# Nanobody substitutions against a methylated-DNA--[protein]-cysteine S-methyltransferase

The target was methylated-DNA--[protein]-cysteine S-methyltransferase from Actinomycetes, possibly a single domain of it.

Target sequence: MYAATVPTPLGPFTLVTVPDGILAAGFTEDPAVLLTELPGRWRERRPARRGALEPYTSAVTAYFDGELAAIDALSVVQSGSDFRLAAWREMRRVKPGATVSYQELAARAGSPGAARAAGAACAYNLVPLVVPCHRVRRSDGTLGNYYYGLDAKRWLLAHESGSGVQ

Starting nanobody, numbered sequentially along the chain: QVQLQESGGGSVQAGGSLKLSCAASGRPVRALVLGWFRQAPGQDREFVATIYAANGTYYADSVKGRFTISRDNAKNTGYLQMNSLKPEDTAVYYCAAFSRRGPDDSDGYNYWGQGTQVTVSS

Structure prediction before any mutation:
């Protein structure tokens, strides 16, 4: 188990990885914060810190430098209900510059009408950015919520669209 | 499981200040989204302020510029500094938190404190 931190315009971004992929990530410099959110079998582990953790650290740097597809091939390791796993997979099919509603995400994940459950999948996403819950918004065009705040969500959406709006 | 305990409520004259505390247990406060809500008698619960996991803040228009939300990770405690208090700020104030390990059937906050009374007299 390894951890690395990448500086970004939204502050430090930390990844915790296992051989199979990214186990957790977030806008924090402290991997201990990420470990407290994992299932019990992971929380007592101590990741080895690295300055570079390839392919992850270069891919995140490239994404913030404007190579928006750089993170698409990164493997993730997530646990959850069948619906949450499907919703997270469908989030990754939403391209940079595009968004879907919570209702549309629920339909793509196999449960039409389960918009509230799609919102929960976004809130409980432990691998933000790479699993792009920021690309999910309300059907009326408003942002909904975001674990790191709506300013961060707006920034990511503007970065991905190239329009640079508040 | 997260437990939240508010303190620091009381009575104050209009124009005065109070600082509310929200002591958290069960999870580090730096891993929570913390919020403050208030409810006056006969009214719906009203959003006051939020501090996100990356320290971004958001305030209701009615309190912006007068209230400041913060947290102290070493004390595992959130705070609401309330300045220039008005009689319309009179309410029970609730601390709330969102934890990704908590119940997922909530409207954005899955843990709540018991509330602390704030009374502002003219």
């Amino acid at each position: 188990m390894y951890a690395a931190t990448v500086p970004t315009p939204l502050g430090p971004f930390t990844l915790v990885t296992v051989p199979d992929g990214i186990l957790a990530a977030g806008f924090t410099e402290d991997p201990a914060v990420l470990l407290t959110e994992l299932p019990g079998r992971w929380r007592e582990r101590r990741p080895a810190r690295r300055g570079a953790l390839e392919p992850y650290t270069s891919a995140v740097t490239a994404y913030f430098d404007g190579e928006l597809a750089a993170i698409d091939a990164l493997s993730v390791v997530q646990s959850g209900s069948d619906f949450r796993l499907a919703a997270w997979r469908e989030m990754r099919r939403v391209k940079p510059g595009a968004t879907v509603s919570y209702q549309e995400l629920a339909a793509r994940a196999g449960s039409p009408g389960a918009a509230r459950a799609a919102g929960a999948a976004c809130a409980y996403n432990l691998v933000p950015l790479v699993v792009p819950c920021h690309r999910v918004r309300r059907s009326d065009g408003t942002l909904g919520n975001y674990y790191y705040g709506l300013d961060a969500k707006r920034w990511l959406l503007a970065h991905e669209s190239g329009s640079g709006v508040q | 499981q997260v437990q939240l305990q508010e303190s620091g409520g009381g009575s104050v004259q209009a124009g005065g200040s109070l600082k509310l505390s929200c002591a958290a247990s069960g999870r580090p406060v730096r891993a929570l989204v913390l919020g403050w809500f208030r409810q006056a008698p006969g009214q719906d619960r009203e959003f006051v302020a939020t501090i996100y996991a990356a320290n971004g803040t958001y305030y209701a228009d009615s309190v912006k510029g007068r209230f400041t939300i913060s947290r102290d990770n070493a004390k595992n405690t959130g705070y609401l500094q309330m300045n220039s208090l008005k009689p319309e700020d009179t309410a029970v104030y609730y601390c709330a938190a969102f934890s990704r390990r908590g119940p997922d059937d909530s409207d954005g906050y899955n843990y709540w404190g018991q509330g602390t009374q704030v009374t502002v007299s003219s």

Every structure and every effect on binding described here came from computation, not from an experiment.

## 1. D105S

The first substitution was D105S in the binder's CDR3, where the aspartate had no consistent contact with the target. Predicted binding improved, and this design became the parent sequence.

S105 only grazed the target's Y124, while the binder's R100 gained packing against target E37. Shedding a charge with no partner on the target may have helped the loop settle, but these small contact changes did not fully explain the gain.

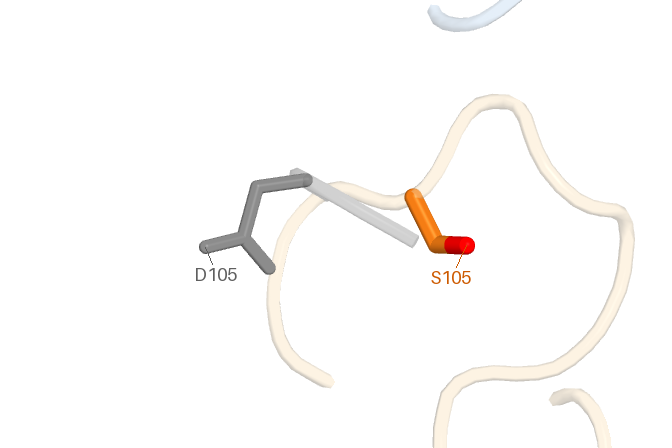
Close-up of D105S with the old side chain in gray and the new one in orange; target residues, blue in these views, are too distant to appear here. Only one of the repeated predictions is pictured each time, with dashes for its possible hydrogen bonds; a bond that most other predictions lack is treated as absent in the text.

## 2. A54Y

In CDR2, A54 rested against the target's Y148. Relative to the parent sequence, A54Y was predicted to be detrimental, and alanine stayed.

The tyrosine variant could not be docked reliably, so its contacts were unknown. A methyl group already reached Y148, and there may have been too little room for a whole ring.

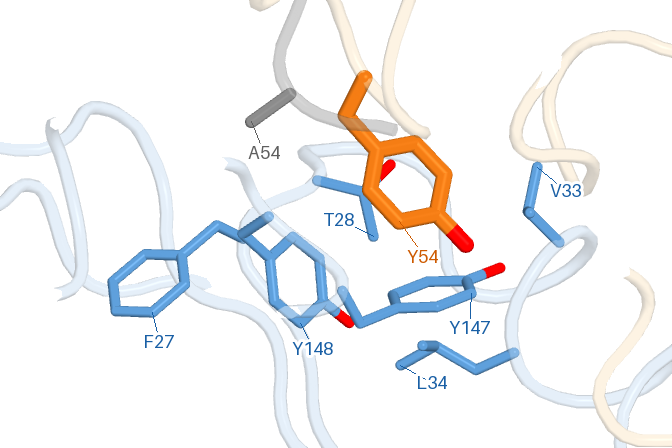
A54Y, with target residues including F27, V33, Y147 and Y148.

## 3. R30V

The binder's R30, in CDR1, formed a salt bridge with target D30 and packed against target V33. With R30V, computed binding was about flat against the parent sequence, so arginine was kept.

Valine preserved the V33 contact but lost the salt bridge, and the binder's A53 gained a backbone-to-backbone hydrogen bond with target Y147. Either the salt bridge was worth little, as is common for exposed ion pairs, or the new bond offset its loss.

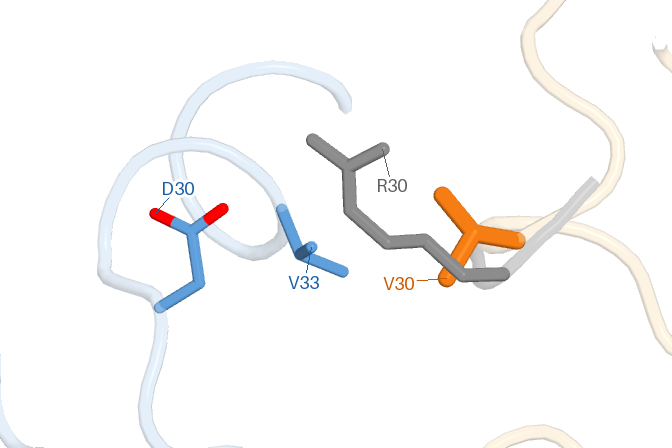
R30V beside the target's D30 and V33.

## 4. R27W

R27, also in CDR1, lay against the target's T36 and hydrogen-bonded to both its side chain and backbone. The R27W variant was indistinguishable from the parent sequence in predicted binding and was not carried forward.

Tryptophan packed against target T36 and E37 without those hydrogen bonds, and the binder's R100 lost its packing on E37. This looked like an even trade of polar contacts for a broader surface.

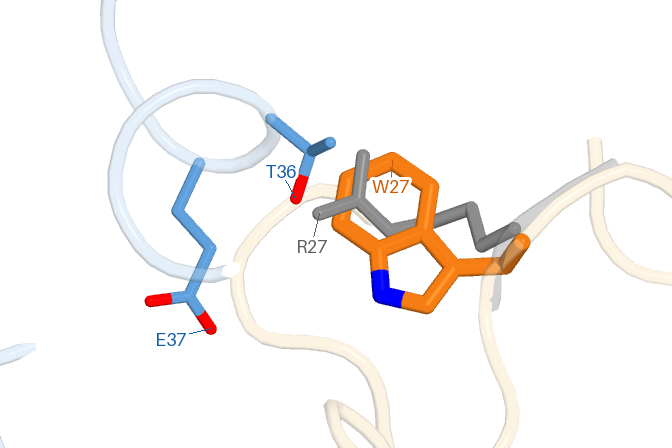
R27W with the target's T36 and E37.

## 5. D104E

The CDR3 residue D104 made a salt bridge with the target's R84. The calculation placed D104E roughly level with the parent sequence, which remained unchanged.

Glutamate kept the salt bridge and added packing against target A120 and Y124. Either acid could evidently reach R84, and the extra contact may have been cancelled by the cost of ordering a longer side chain.

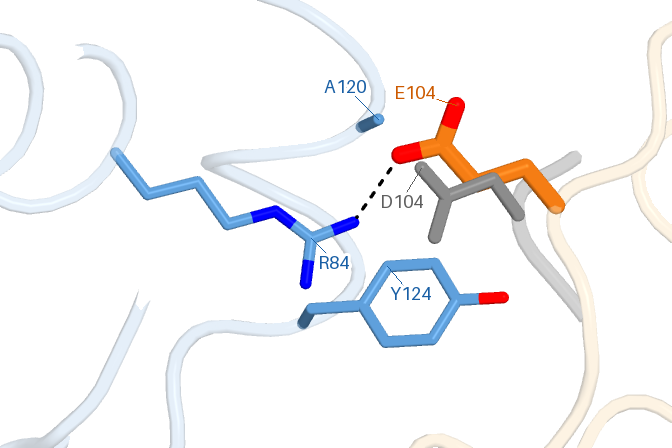
D104E with the target's R84, A120 and Y124.

## 6. R101Y

R101 in CDR3 packed against the target's E37 while sitting close to another positive charge, target R43. R101Y gave a much worse predicted binder and was dropped.

No dependable binding mode emerged. Although the substitution removed a possible repulsion from R43, arginine's flexibility or its charge beside the acidic E37 may have mattered more.

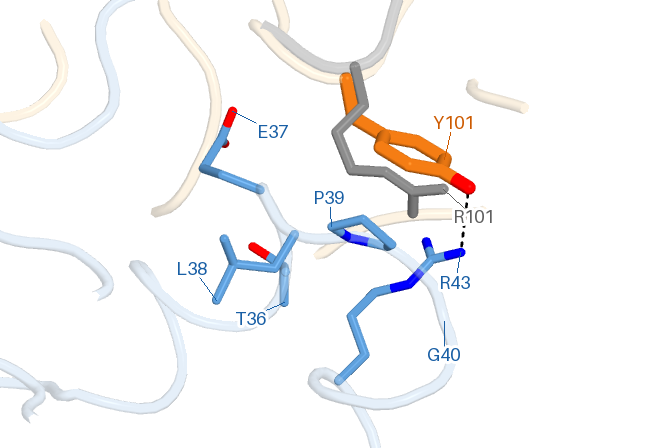
R101Y near target residues including E37, L38, P39 and R43.

## 7. R101F

R101F put phenylalanine in place of the same arginine, between target E37 and R43. A large impairment of predicted binding followed, and R101 stayed.

The placement of the binder was again uncertain. Since the ring fared badly with or without a hydroxyl, the likelier problem was its rigid bulk or the missing positive charge.

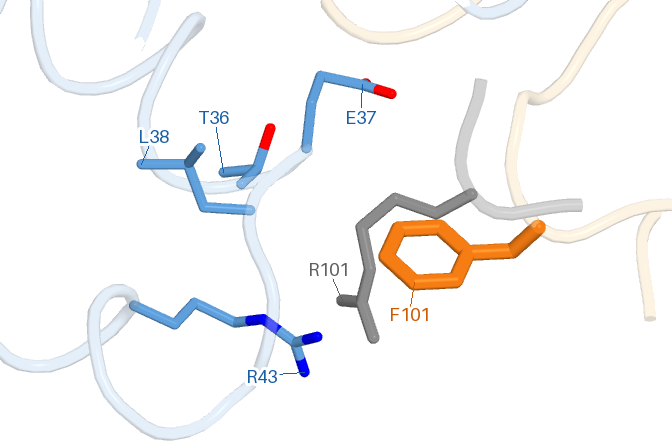
R101F with the target's T36, E37, L38 and R43.

## 8. D104S

D104S replaced the binder's salt-bridge partner for target R84 with a small, neutral residue. It was predicted to be detrimental relative to the parent sequence, so aspartate was retained.

Serine lost the salt bridge and made only glancing contact with target Y124. Together with the tolerated D104E, this suggested that the negative charge counted for more than the exact side-chain length.

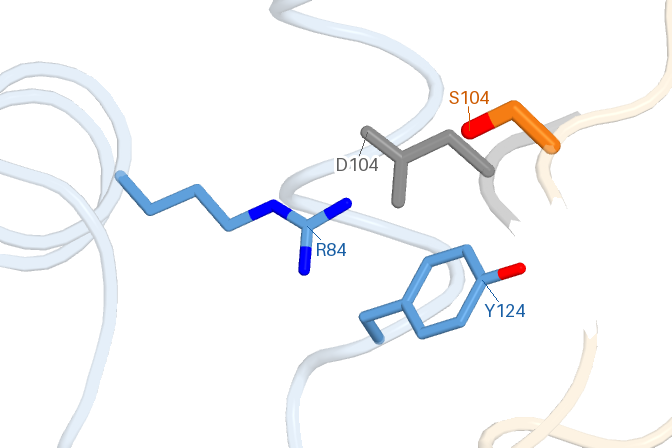
D104S with the target's R84 and Y124.

## 9. R100G

R100 in CDR3 formed a salt bridge with target E37, hydrogen-bonded to the backbone of N125, and packed against E37, A123, Y124, L126 and Y147. With R100G, computed binding fell far below that of the parent sequence, and the design was discarded.

The model found no convincing arrangement for the complex. Glycine removed every side-chain interaction at once and could also have loosened the loop.

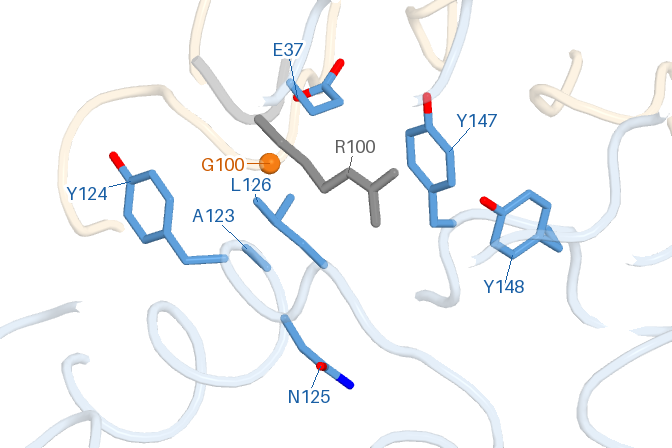
R100G with target residues including E37, Y124, N125, L126 and Y147.

## 10. R100A

R100A cut the same arginine back to a methyl group, too short for its bonds to target E37 and N125. Set against the parent sequence, the variant was far inferior in predicted binding, so R100 remained.

It also lacked a reliable docked structure. Alanine restricts the backbone more than glycine does, so the shared result pointed to loss of the arginine side chain rather than loop flexibility alone.

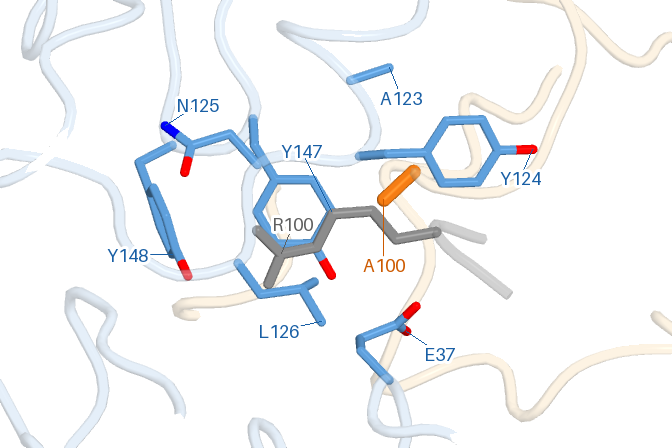
R100A with target residues including E37, A123, Y124, N125 and L126.

## 11. G102S

G102 in CDR3 hydrogen-bonded through its backbone to the target's Y124. The prediction put G102S far below the parent sequence, and glycine was kept.

The variant could not be positioned with any certainty. Serine can in principle make the same backbone bond, so the loop may have needed a conformation that favors glycine, or had no space for a side chain.

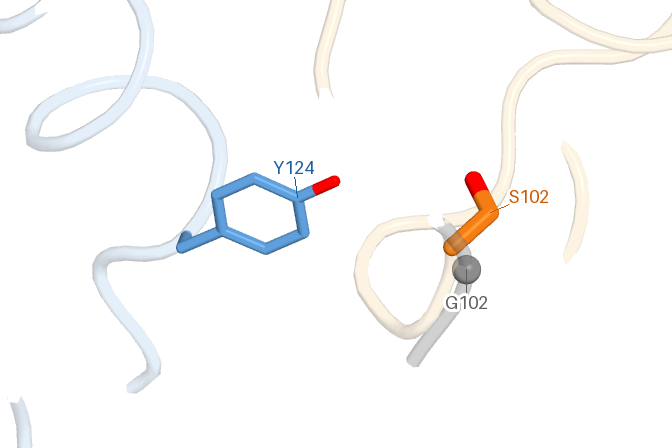
G102S next to the target's Y124.

## 12. S99V

S99, another CDR3 residue, had only marginal contact with target Y124. S99V made a much worse binder in the calculation and was set aside.

There was no trustworthy complex to inspect, and so faint a contact did not explain the loss. Serine may have supported the loop's shape in a way that the branched, nonpolar valine could not.

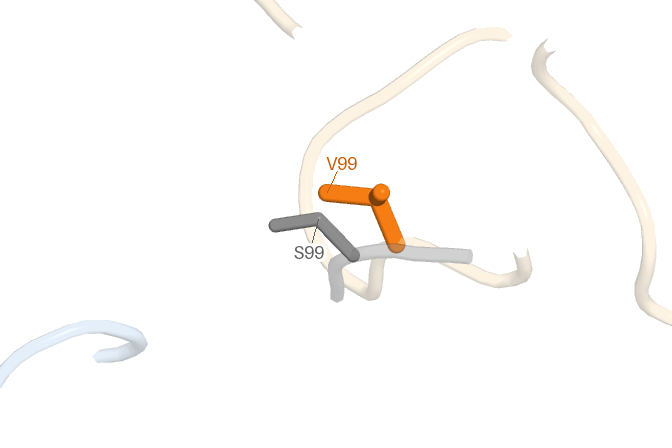
S99V, with no target residue near enough to be drawn.

## 13. F98W

Near the start of CDR3, F98 packed against the target's A123, Y124 and Y147. F98W brought a large enhancement of predicted binding and joined D105S in the parent sequence.

Tryptophan hydrogen-bonded to the backbone of target A123 and packed against A123, N145, Y146 and Y147. Its larger ring and indole NH, a donor that phenylalanine lacks, probably suited this partly polar patch.

The surroundings shifted too. The binder's Y52 gained a hydrogen bond to target N145, R100 gained one to the backbone of target A25, and D104 began packing against target Y124. Meanwhile R100 stopped packing on A123 and Y124, and G102 lost its bond to Y124, so the gain may have reflected a wider readjustment.

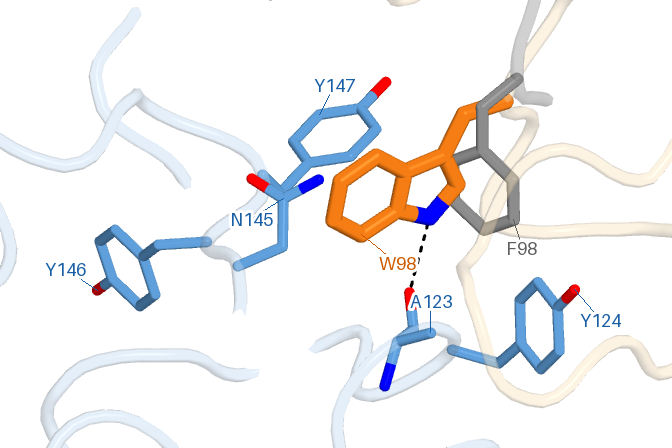
F98W with the target's A123, Y124, N145, Y146 and Y147.

## 14. G108E

In the updated parent sequence, G108 of CDR3 made a backbone hydrogen bond to target Y124. G108E was predicted to be beneficial and was carried forward.

Glutamate kept that bond and packed against target A123 and N145. The binder's W98 gained contact with target Y124, while S106 lost contact with target R116. The benefit could have come from the added packing or from replacing a flexible glycine.

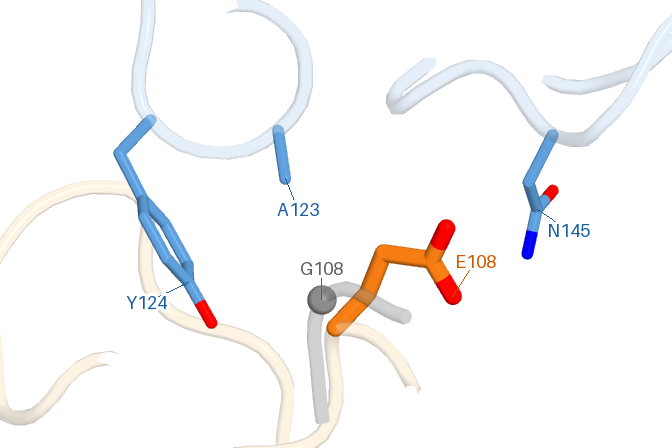
G108E with the target's A123, Y124 and N145.

## 15. E108A

E108A trimmed the new glutamate, whose side chain lay against target A123 and N145. Computed binding was essentially flat, and E108 stayed in the parent sequence.

Alanine lost the packing but retained the backbone bond to target Y124. Neither glutamate's charge nor its reach therefore seemed necessary, and the previous gain more likely came from steadying the backbone with a residue other than glycine.

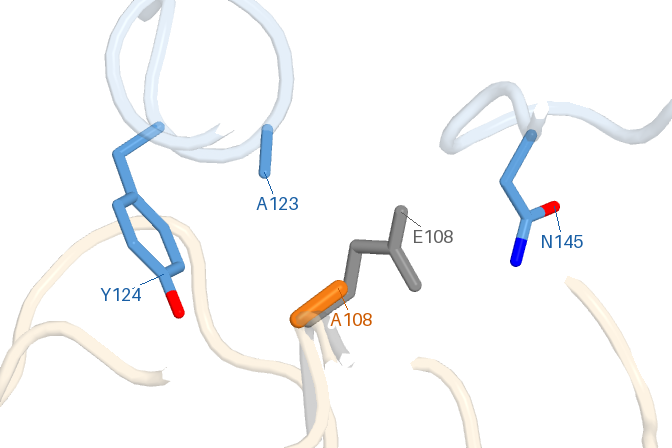
E108A with the target's A123, Y124 and N145.

## 16. R27E

By this stage, the binder's R27 only brushed target T36. Compared with the parent sequence, the R27E variant was far inferior in predicted binding and was not kept.

Glutamate made no lasting target contact, and three CDR3 interactions disappeared: W98 packing on target Y124, the R100 bond to the backbone of target A25, and a backbone bond from S105 to Y124. Uncharged tryptophan had been tolerated here in an earlier parent sequence, so the new negative charge was the likelier cause, perhaps through repulsion from target E37.

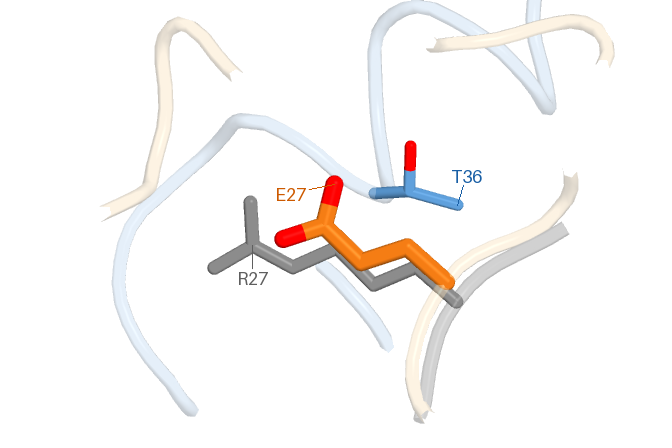
R27E near the target's T36.

## 17. R30K

R30K exchanged the CDR1 arginine that paired with target D30 and packed on target V33 for another basic residue. The prediction placed it about level with the parent sequence, and arginine was retained.

Lysine reproduced both contacts. With valine also tolerated earlier, this position seemed permissive, and packing against V33 was the feature all three residues shared.

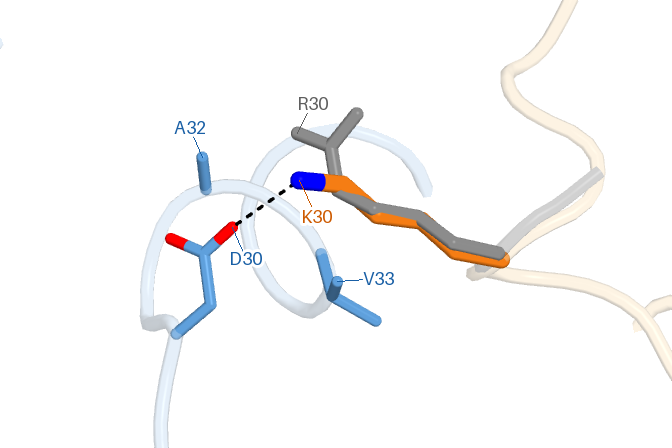
R30K with the target's D30, A32 and V33.

## The best design and what this target wants

The best design carried D105S/F98W/G108E. Its predicted binding was far better than that of the starting nanobody, and its interface was modelled with confidence.

Final sequence: QVQLQESGGGSVQAGGSLKLSCAASGRPVRALVLGWFRQAPGQDREFVATIYAANGTYYADSVKGRFTISRDNAKNTGYLQMNSLKPEDTAVYYCAAWSRRGPDSSDEYNYWGQGTQVTVSS

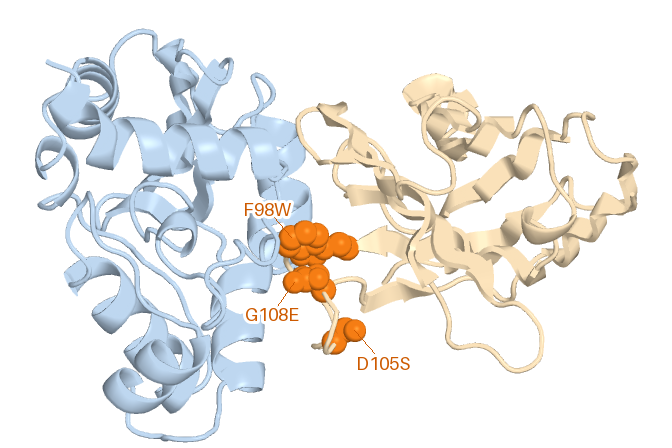
The whole final complex, with the target in pale blue, the binder in pale orange and the side chains that differ from the start as orange spheres.

The predictions favored an interface carried mainly by CDR3. They preferred tryptophan at binder position 98, packing between target A123 and Y147 and donating a backbone-directed hydrogen bond. They favored arginine at 100, reaching target E37 and the A25 and N125 backbones, arginine over aromatics at 101, and either acid at 104 opposite target R84. Around target Y124, serine did better than aspartate at binder position 105, and glutamate or alanine appeared preferable to glycine at 108.

CDR1 and CDR2 supplied supporting contacts, with binder A31, V33, Y52, A53 and A54 gathered around target Y147 to G149. Alanine was preferred to tyrosine at 54, whereas position 30 accepted arginine, lysine or valine.

The predictions argued against shortening the binder's R100, putting a ring at 101 or 54, removing the charge at 104 and placing an acid at 27. They also favored leaving S99 and G102 alone, probably because these small residues let CDR3 take the shape that fits the target.